# Antibody Fv variants against YjbR

The target is the YjbR protein from Actinomycetes: MSTEDDVRRIALGLPEVTERTSYGTPAFYVAGKIFARFREEPGVLVCWCRDLGDREALLAASPQKFFTTDHYRGHASVLVRLSQVDTNELSELLEDAWAARAPRRLTSE

The starting antibody Fv is: VH: QVQLVQSGAEVKKPGASVKVSCKAFGYTFTEHQIHWVRQAPGQGLEWVGWIIPQIDQTNYAQKFQGRVTMTRDTSISTAYMELSRLRSDDTAVYYCARLDDFLDYSDIWGQGTMVTVSS VL: DIQMTQSPSSVSASVGDRVTIACRASESIRAELNWYQQRPGKAPQLLIYAASKLASGVPSRFSGSGSGTDFTLTINSLQPEDFATYYCQQVFSDEATFGGGTKLEIK

The two are predicted to dock like this:
């Protein structure tokens, strides 16, 4: 069961991550590319995926944890209910989102 | 209405510097990246770099490292690009553009600033 | 850094024609490619993002395809307002490099 503080701690511990406001809420960037973003709805995090296949796999596997809306149709991302994932799962999601957006120099090591 | 308005045309001699401004209207300036792109007469688009105004972070194309400096003044919602040690082949229209960082494209462009470098 | 090669550099065509423009990346950029249209004396305008997705307000006669290294922009049933220069741009790497452009001229 994860909190927004857990998100910040994990994301800012990844290489070259910065936090800044995007469309009114905090978001996390690697080398200028967004990979995660809080929703205005409390306890909801947008996480980027590598592609639509990864998105669909997450949505199918755990609908209580992962969802999407029409706003995100066609976008390689999932919405995460933080109260439904533990911190190990959250770390994995954030590391995968980071890797999906990070430049090659950070991911080829 | 969302727009980017750039400073006027400049004429410079080789070896001088030029500083182009880009003022944002109609959106929260600090919540978007600003990209700089140039276009020499009759030539294609060339990416120069970007600035993230909120945290004053920059990234420059290798070609311009050591000659370009991108800055901003958040109190007046304005980004700047300064190019030093000008050469005749720096003659170009310089554009600023706002990046949509959700979809990774430049959705709003300034009108362009012509910089002419001649002896 | 990733080099983007566009071909052809120019093409002459008539209203109603079908035109295809190619863009090749020096290494895989997955699908992180944009297409821009630029009319003479104007700033570029977005046509296509993510290789194949139409930007808001872009007519359906425009389409994009490709992934990896090889990409195409297709204009079906060319209209008078489509005579412009077209640029691809990769947004995969640290530097968002453009292709050299393709000028589409009226025959």

The site is rich in basic and aromatic residues. The heavy chain covers the target strands bearing R20 and Y29, the loop carrying target Y23, and a patch formed by target W48, Y72 and H75. The light chain faces target K33 and the helical residues R104 and R105. Numbering is sequential along each chain.

All structures and effects here come from comparing computed models, and none is measured. Each variant is ranked against the template, the best design so far.

## Light R30K and light V91E

Light R30K with light V91E is predicted to be deleterious. Light R30 hydrogen-bonds to the backbone of target A100, whereas the shorter lysine finds no lasting partner. Light E91 keeps the backbone hydrogen bond to target K33. Heavy F102 and L103 gain some packing, but heavy D104 loses its salt bridge to target R101. Either mutation could be responsible, and neither is kept.

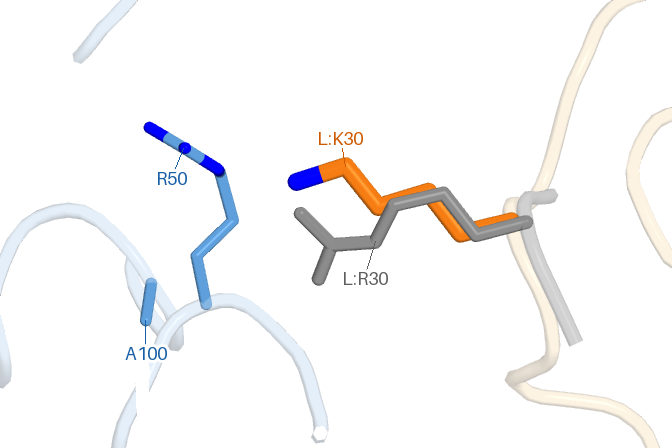
Light R30K near target R50 and A100, with the old side chain gray, the new one orange and target residues blue. The close-ups each come from a single predicted structure, whose polar contacts are dashed; the description keeps to bonds found in a majority of the models.

## Heavy F102V

With heavy F102V, the modelled interaction gets weaker. This CDR-H3 phenylalanine lies against target W48, Y72 and H75, with a backbone hydrogen bond to H75. Valine touches target Y23 and W48 instead, and is probably too small to span the aromatic patch. The template keeps phenylalanine.

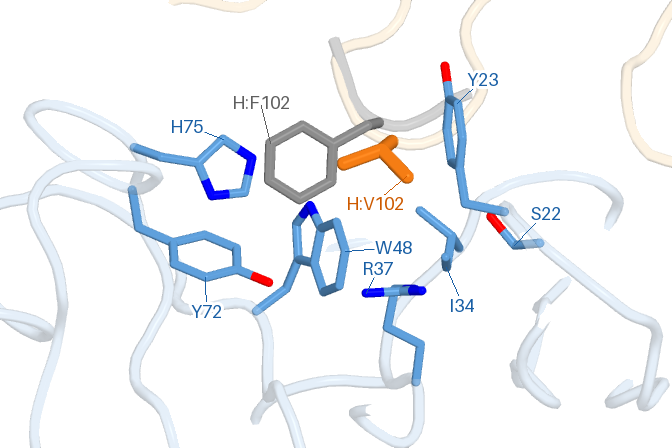
Heavy F102V among target Y23, W48, Y72 and H75.

## Heavy S106L

Heavy S106L is predicted to be beneficial and enters the template. Neither side chain makes a persistent target contact, so the contacts do not explain the gain. An effect on the shape of CDR-H3 is possible.

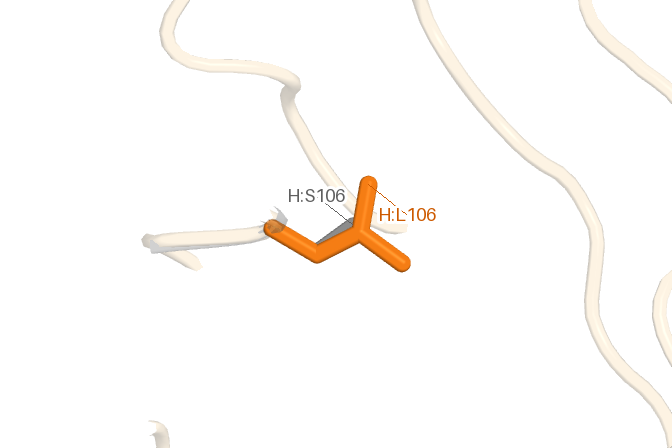
Heavy S106L, with no target residue close enough to draw.

## Heavy F102V and light R30M

Combining heavy F102V with light R30M is predicted to diminish binding sharply. Valine again gives up packing against target Y72 and H75, though its backbone bonds to H75. Light M30 removes a positive charge near target R50, but only grazes that residue and loses the hydrogen bond to target A100. The larger drop than with heavy F102V alone suggests that light R30 contributes, although the templates differ. Both mutations are dropped.

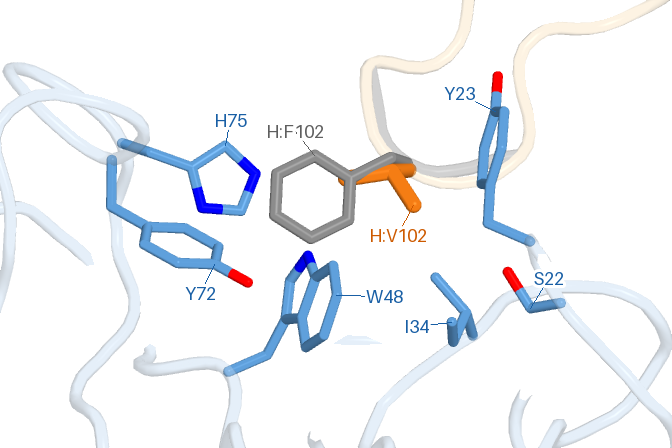
Heavy F102V beside target Y23, W48, Y72 and H75.

## Heavy D100Y and light E27L

The pair heavy D100Y and light E27L is predicted to be neutral, leaving the template unchanged. Tyrosine packs against target Y23, which the aspartate only brushes. In CDR-L1, leucine gives up the salt bridge to target R104, and heavy D101 also loses its bridge to target R20. Added packing may offset the lost charge pairs, or all may matter little.

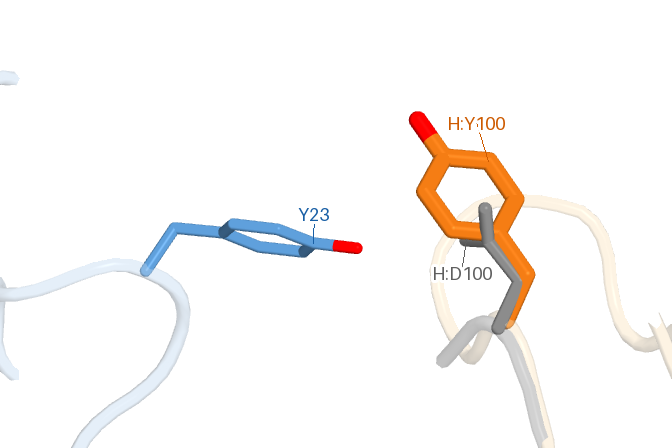
Heavy D100Y next to target Y23.

## Heavy D104Q and light F92Q

Heavy D104Q with light F92Q makes the modelled interaction much weaker, and neither is retained. Heavy Q104 rests against target K33 but cannot replace the salt bridge to target R101. Light Q92 keeps the backbone hydrogen bond to target K33 while removing an aromatic ring from CDR-L3. Packing contacts with target Y23, G32 and P103 disappear elsewhere. The lost charge is a plausible cause, but the two effects are not separated.

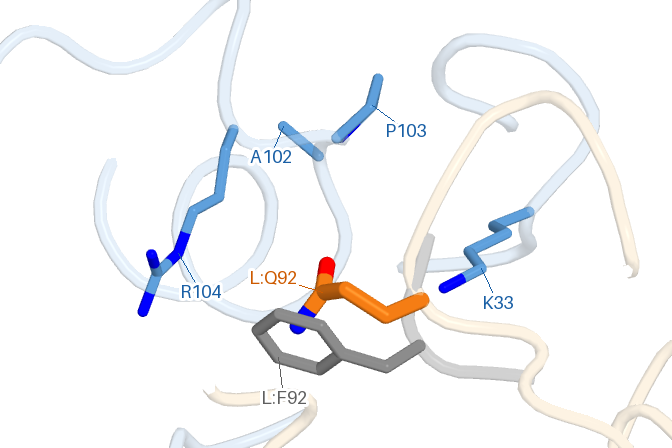
Light F92Q near target K33, P103 and R104.

## Light K53M

Light K53M leaves predicted binding about the same and is not adopted. The CDR-L2 lysine touches target G74 and hydrogen-bonds to its backbone, while methionine only skims target R73 and G74. That bond appears dispensable.

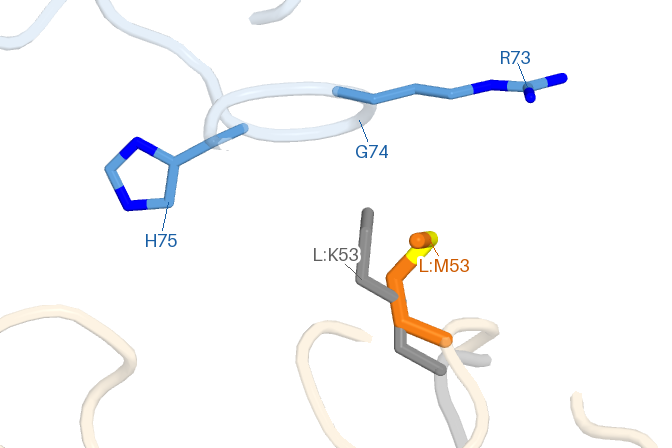
Light K53M beside target R73, G74 and H75.

## Heavy D101M

Heavy D101M is predicted to be strongly deleterious. The CDR-H3 aspartate forms a salt bridge with target R20 and a hydrogen bond with target Y29. Methionine packs against target Y23 and Y29 but makes neither polar contact. This position seems to need a polar group, and aspartate stays.

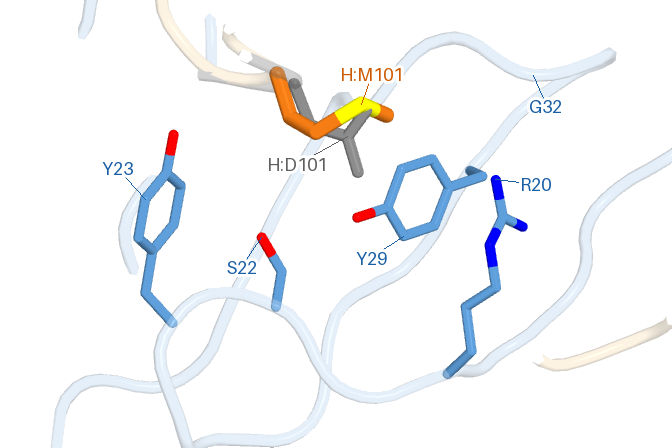
Heavy D101M among target R20, Y23 and Y29.

## Heavy F102D

Heavy F102D is predicted to diminish binding and is set aside. Aspartate gains a salt bridge to target R37 and touches target Y23 and W48, but loses the packing against target Y72 and H75. Neighbouring heavy D101 also lets go of target Y29. As with valine, the new contacts apparently cannot make up for the missing ring.

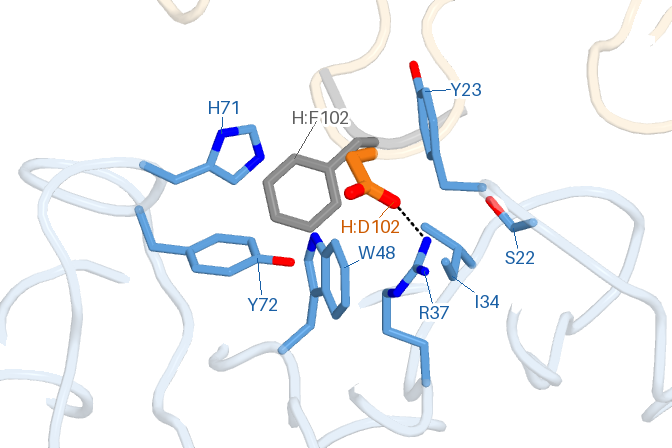
Heavy F102D near target Y23, R37, W48 and Y72.

## Light Y49V

The framework mutation light Y49V is predicted to be neutral, so the template stands. Neither residue holds a stable contact with the target. Elsewhere, heavy D100 gains a hydrogen bond to target Y23, and heavy D101 trades its bridge to target R20 for packing against target I34, suggesting that this bridge is not essential.

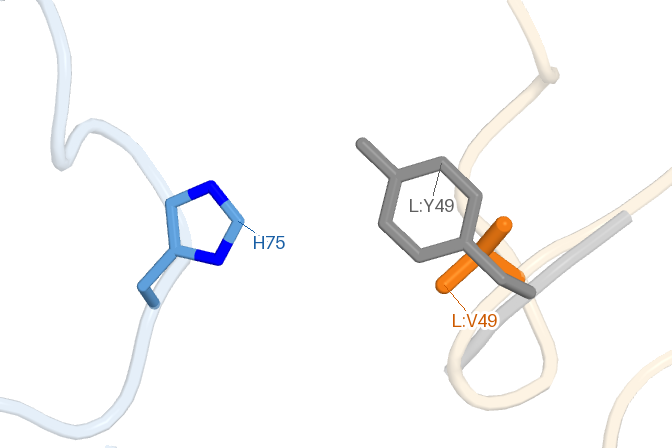
Light Y49V near target H75.

## Heavy D101Q and light E32Y

With heavy D101Q and light E32Y, the modelled interaction is essentially unchanged, and neither is carried forward. Glutamine loses the bridge to target R20 but, unlike methionine, keeps the hydrogen bond to target Y29, which may explain the tolerance. Compensation is also possible: in CDR-L1, light Y32 replaces a salt bridge to target K33 with a hydrogen bond to target R101.

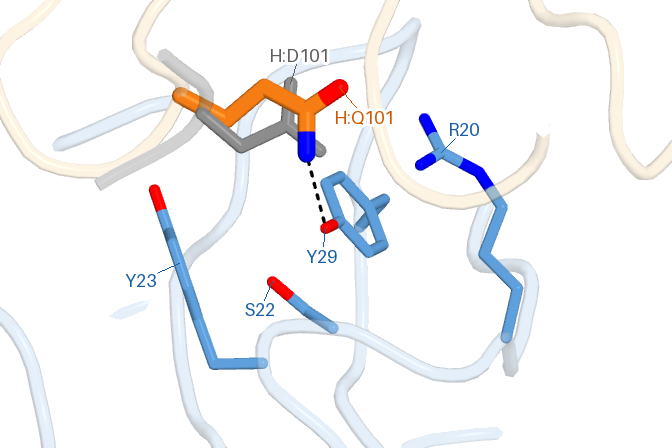
Heavy D101Q beside target R20, S22, Y23 and Y29.

## Light E32M and light D94E

Together, light E32M and light D94E are predicted to boost binding, and both join the template. Methionine gives up the bridge to target K33 and only brushes target K33 and R101. In CDR-L3, glutamate preserves the packing against target P103 and the bridge to target R105. Light F92 loses its backbone bond to target K33. The longer acid may reach its partner more comfortably, but the contacts do not explain the gain.

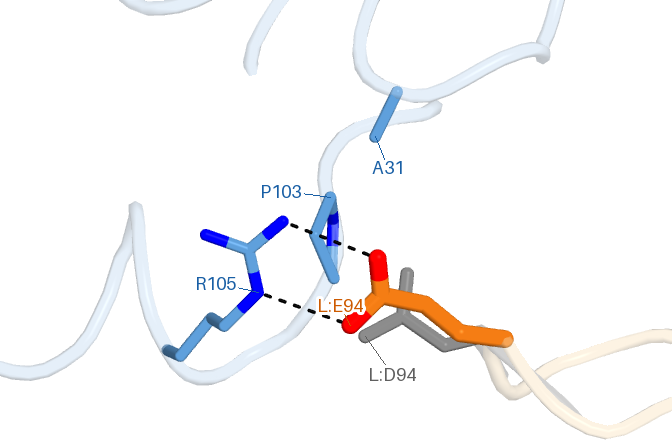
Light D94E near target A31, P103 and R105.

## Heavy I52D and heavy Y105A

When heavy I52D accompanies heavy Y105A, the modelled interaction gets stronger, and this variant becomes the template. The CDR-H2 aspartate keeps isoleucine's packing against target R20 and adds a salt bridge to it. Heavy position 105 has no lasting target contact in either form. Hydrogen bonds also appear from heavy E31 to target R20 and T21, and from heavy D100 to target Y23, while heavy F102 leaves target W48 and light K53 loses its bond to target G74. The new charge pair is a plausible explanation, though neither mutation is tested alone.

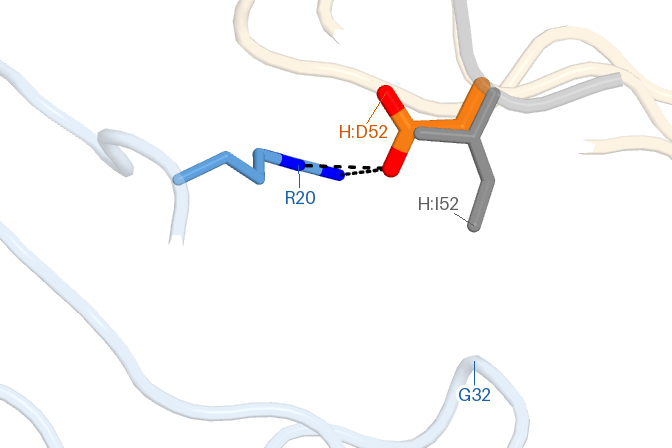
Heavy I52D beside target R20 and G32.

## Light V91Q and light E94L

Light V91Q plus light E94L is predicted to be neutral and is not kept. The backbone bond from light position 91 to target K33 survives the change of side chain. Leucine loses the bridge to target R105 but lies against target A31, K33 and P103, so packing may substitute for charge here. Target K33 also gains a backbone bond from light S93 and loses a bridge to heavy D104.

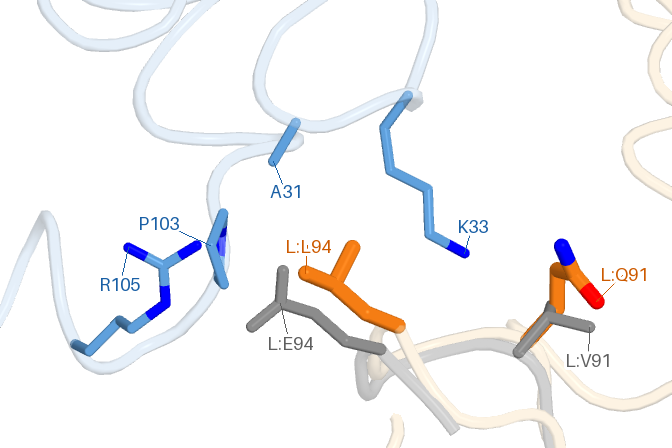
Light E94L and light V91Q with target A31, K33, P103 and R105.

## Heavy D100S

Heavy D100S has little effect on predicted binding, and the template retains aspartate. Serine keeps the hydrogen bond to target Y23, which also gains contacts with heavy F102. A negative charge seems unnecessary here.

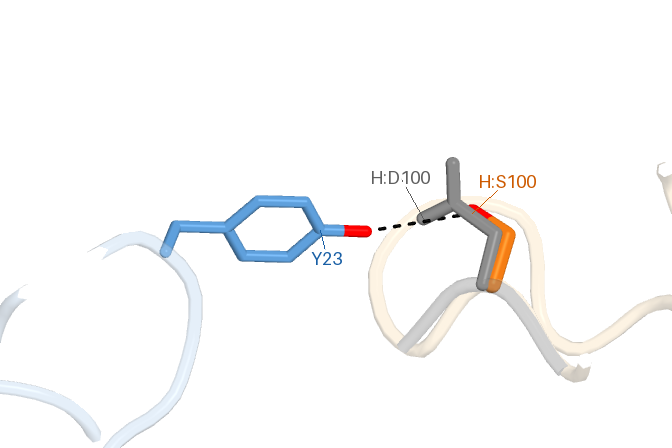
Heavy D100S next to target Y23.

## Light F92V

For light F92V, the predicted effect is neutral, so phenylalanine remains. Its ring lies against target R104, whereas valine only grazes target K33. Light R30 gains a hydrogen bond to the backbone of target R50. The ring's packing appears minor or replaceable.

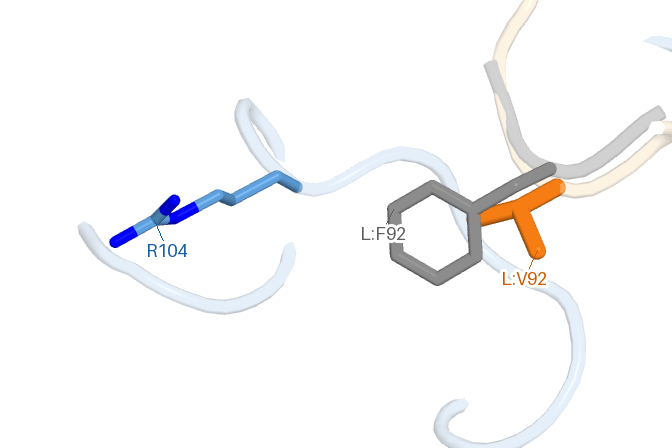
Light F92V near target R104.

## The final design and what the predictions favor

The best design carries heavy I52D, Y105A and S106L with light E32M and D94E: VH: QVQLVQSGAEVKKPGASVKVSCKAFGYTFTEHQIHWVRQAPGQGLEWVGWIDPQIDQTNYAQKFQGRVTMTRDTSISTAYMELSRLRSDDTAVYYCARLDDFLDALDIWGQGTMVTVSS VL: DIQMTQSPSSVSASVGDRVTIACRASESIRAMLNWYQQRPGKAPQLLIYAASKLASGVPSRFSGSGSGTDFTLTINSLQPEDFATYYCQQVFSEEATFGGGTKLEIK

Its interface is modelled with confidence, and its predicted interaction is much stronger than that of the starting Fv.

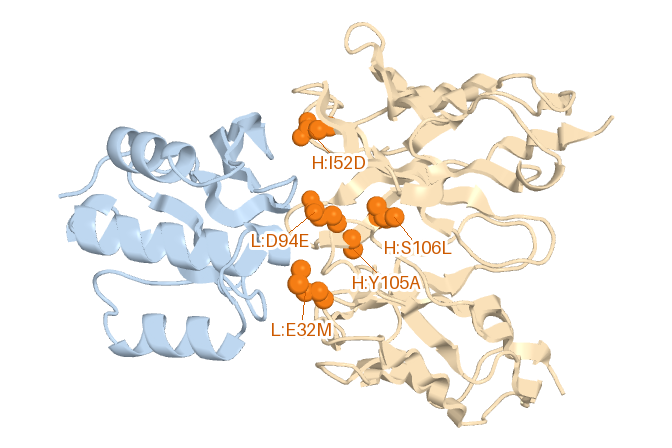
The final complex, with the target pale blue, the binder pale orange and side chains that differ from the start as orange spheres.

The predictions favor an aromatic anchor in CDR-H3, surrounded by polar and acidic groups. Heavy F102 covers target H71, Y72 and H75. Heavy position 101 suits a side chain that hydrogen-bonds to target Y29, as aspartate and glutamine do. Evidence from paired mutations, which is less certain, supports acids at heavy 52 and 104, facing target R20 and R101, and arginine at light 30 to reach the backbone of target A100. Leucine is favored at heavy 106 without any steady target contact, and light M32 and E94 are favored as a pair.

Light 49, 53 and 92 and heavy 100 each tolerate a substitution, and not every salt bridge appears necessary. The changes to avoid are a small or acidic residue in place of heavy F102, a nonpolar side chain at heavy 101 and, more tentatively, the loss of heavy D104 or light R30.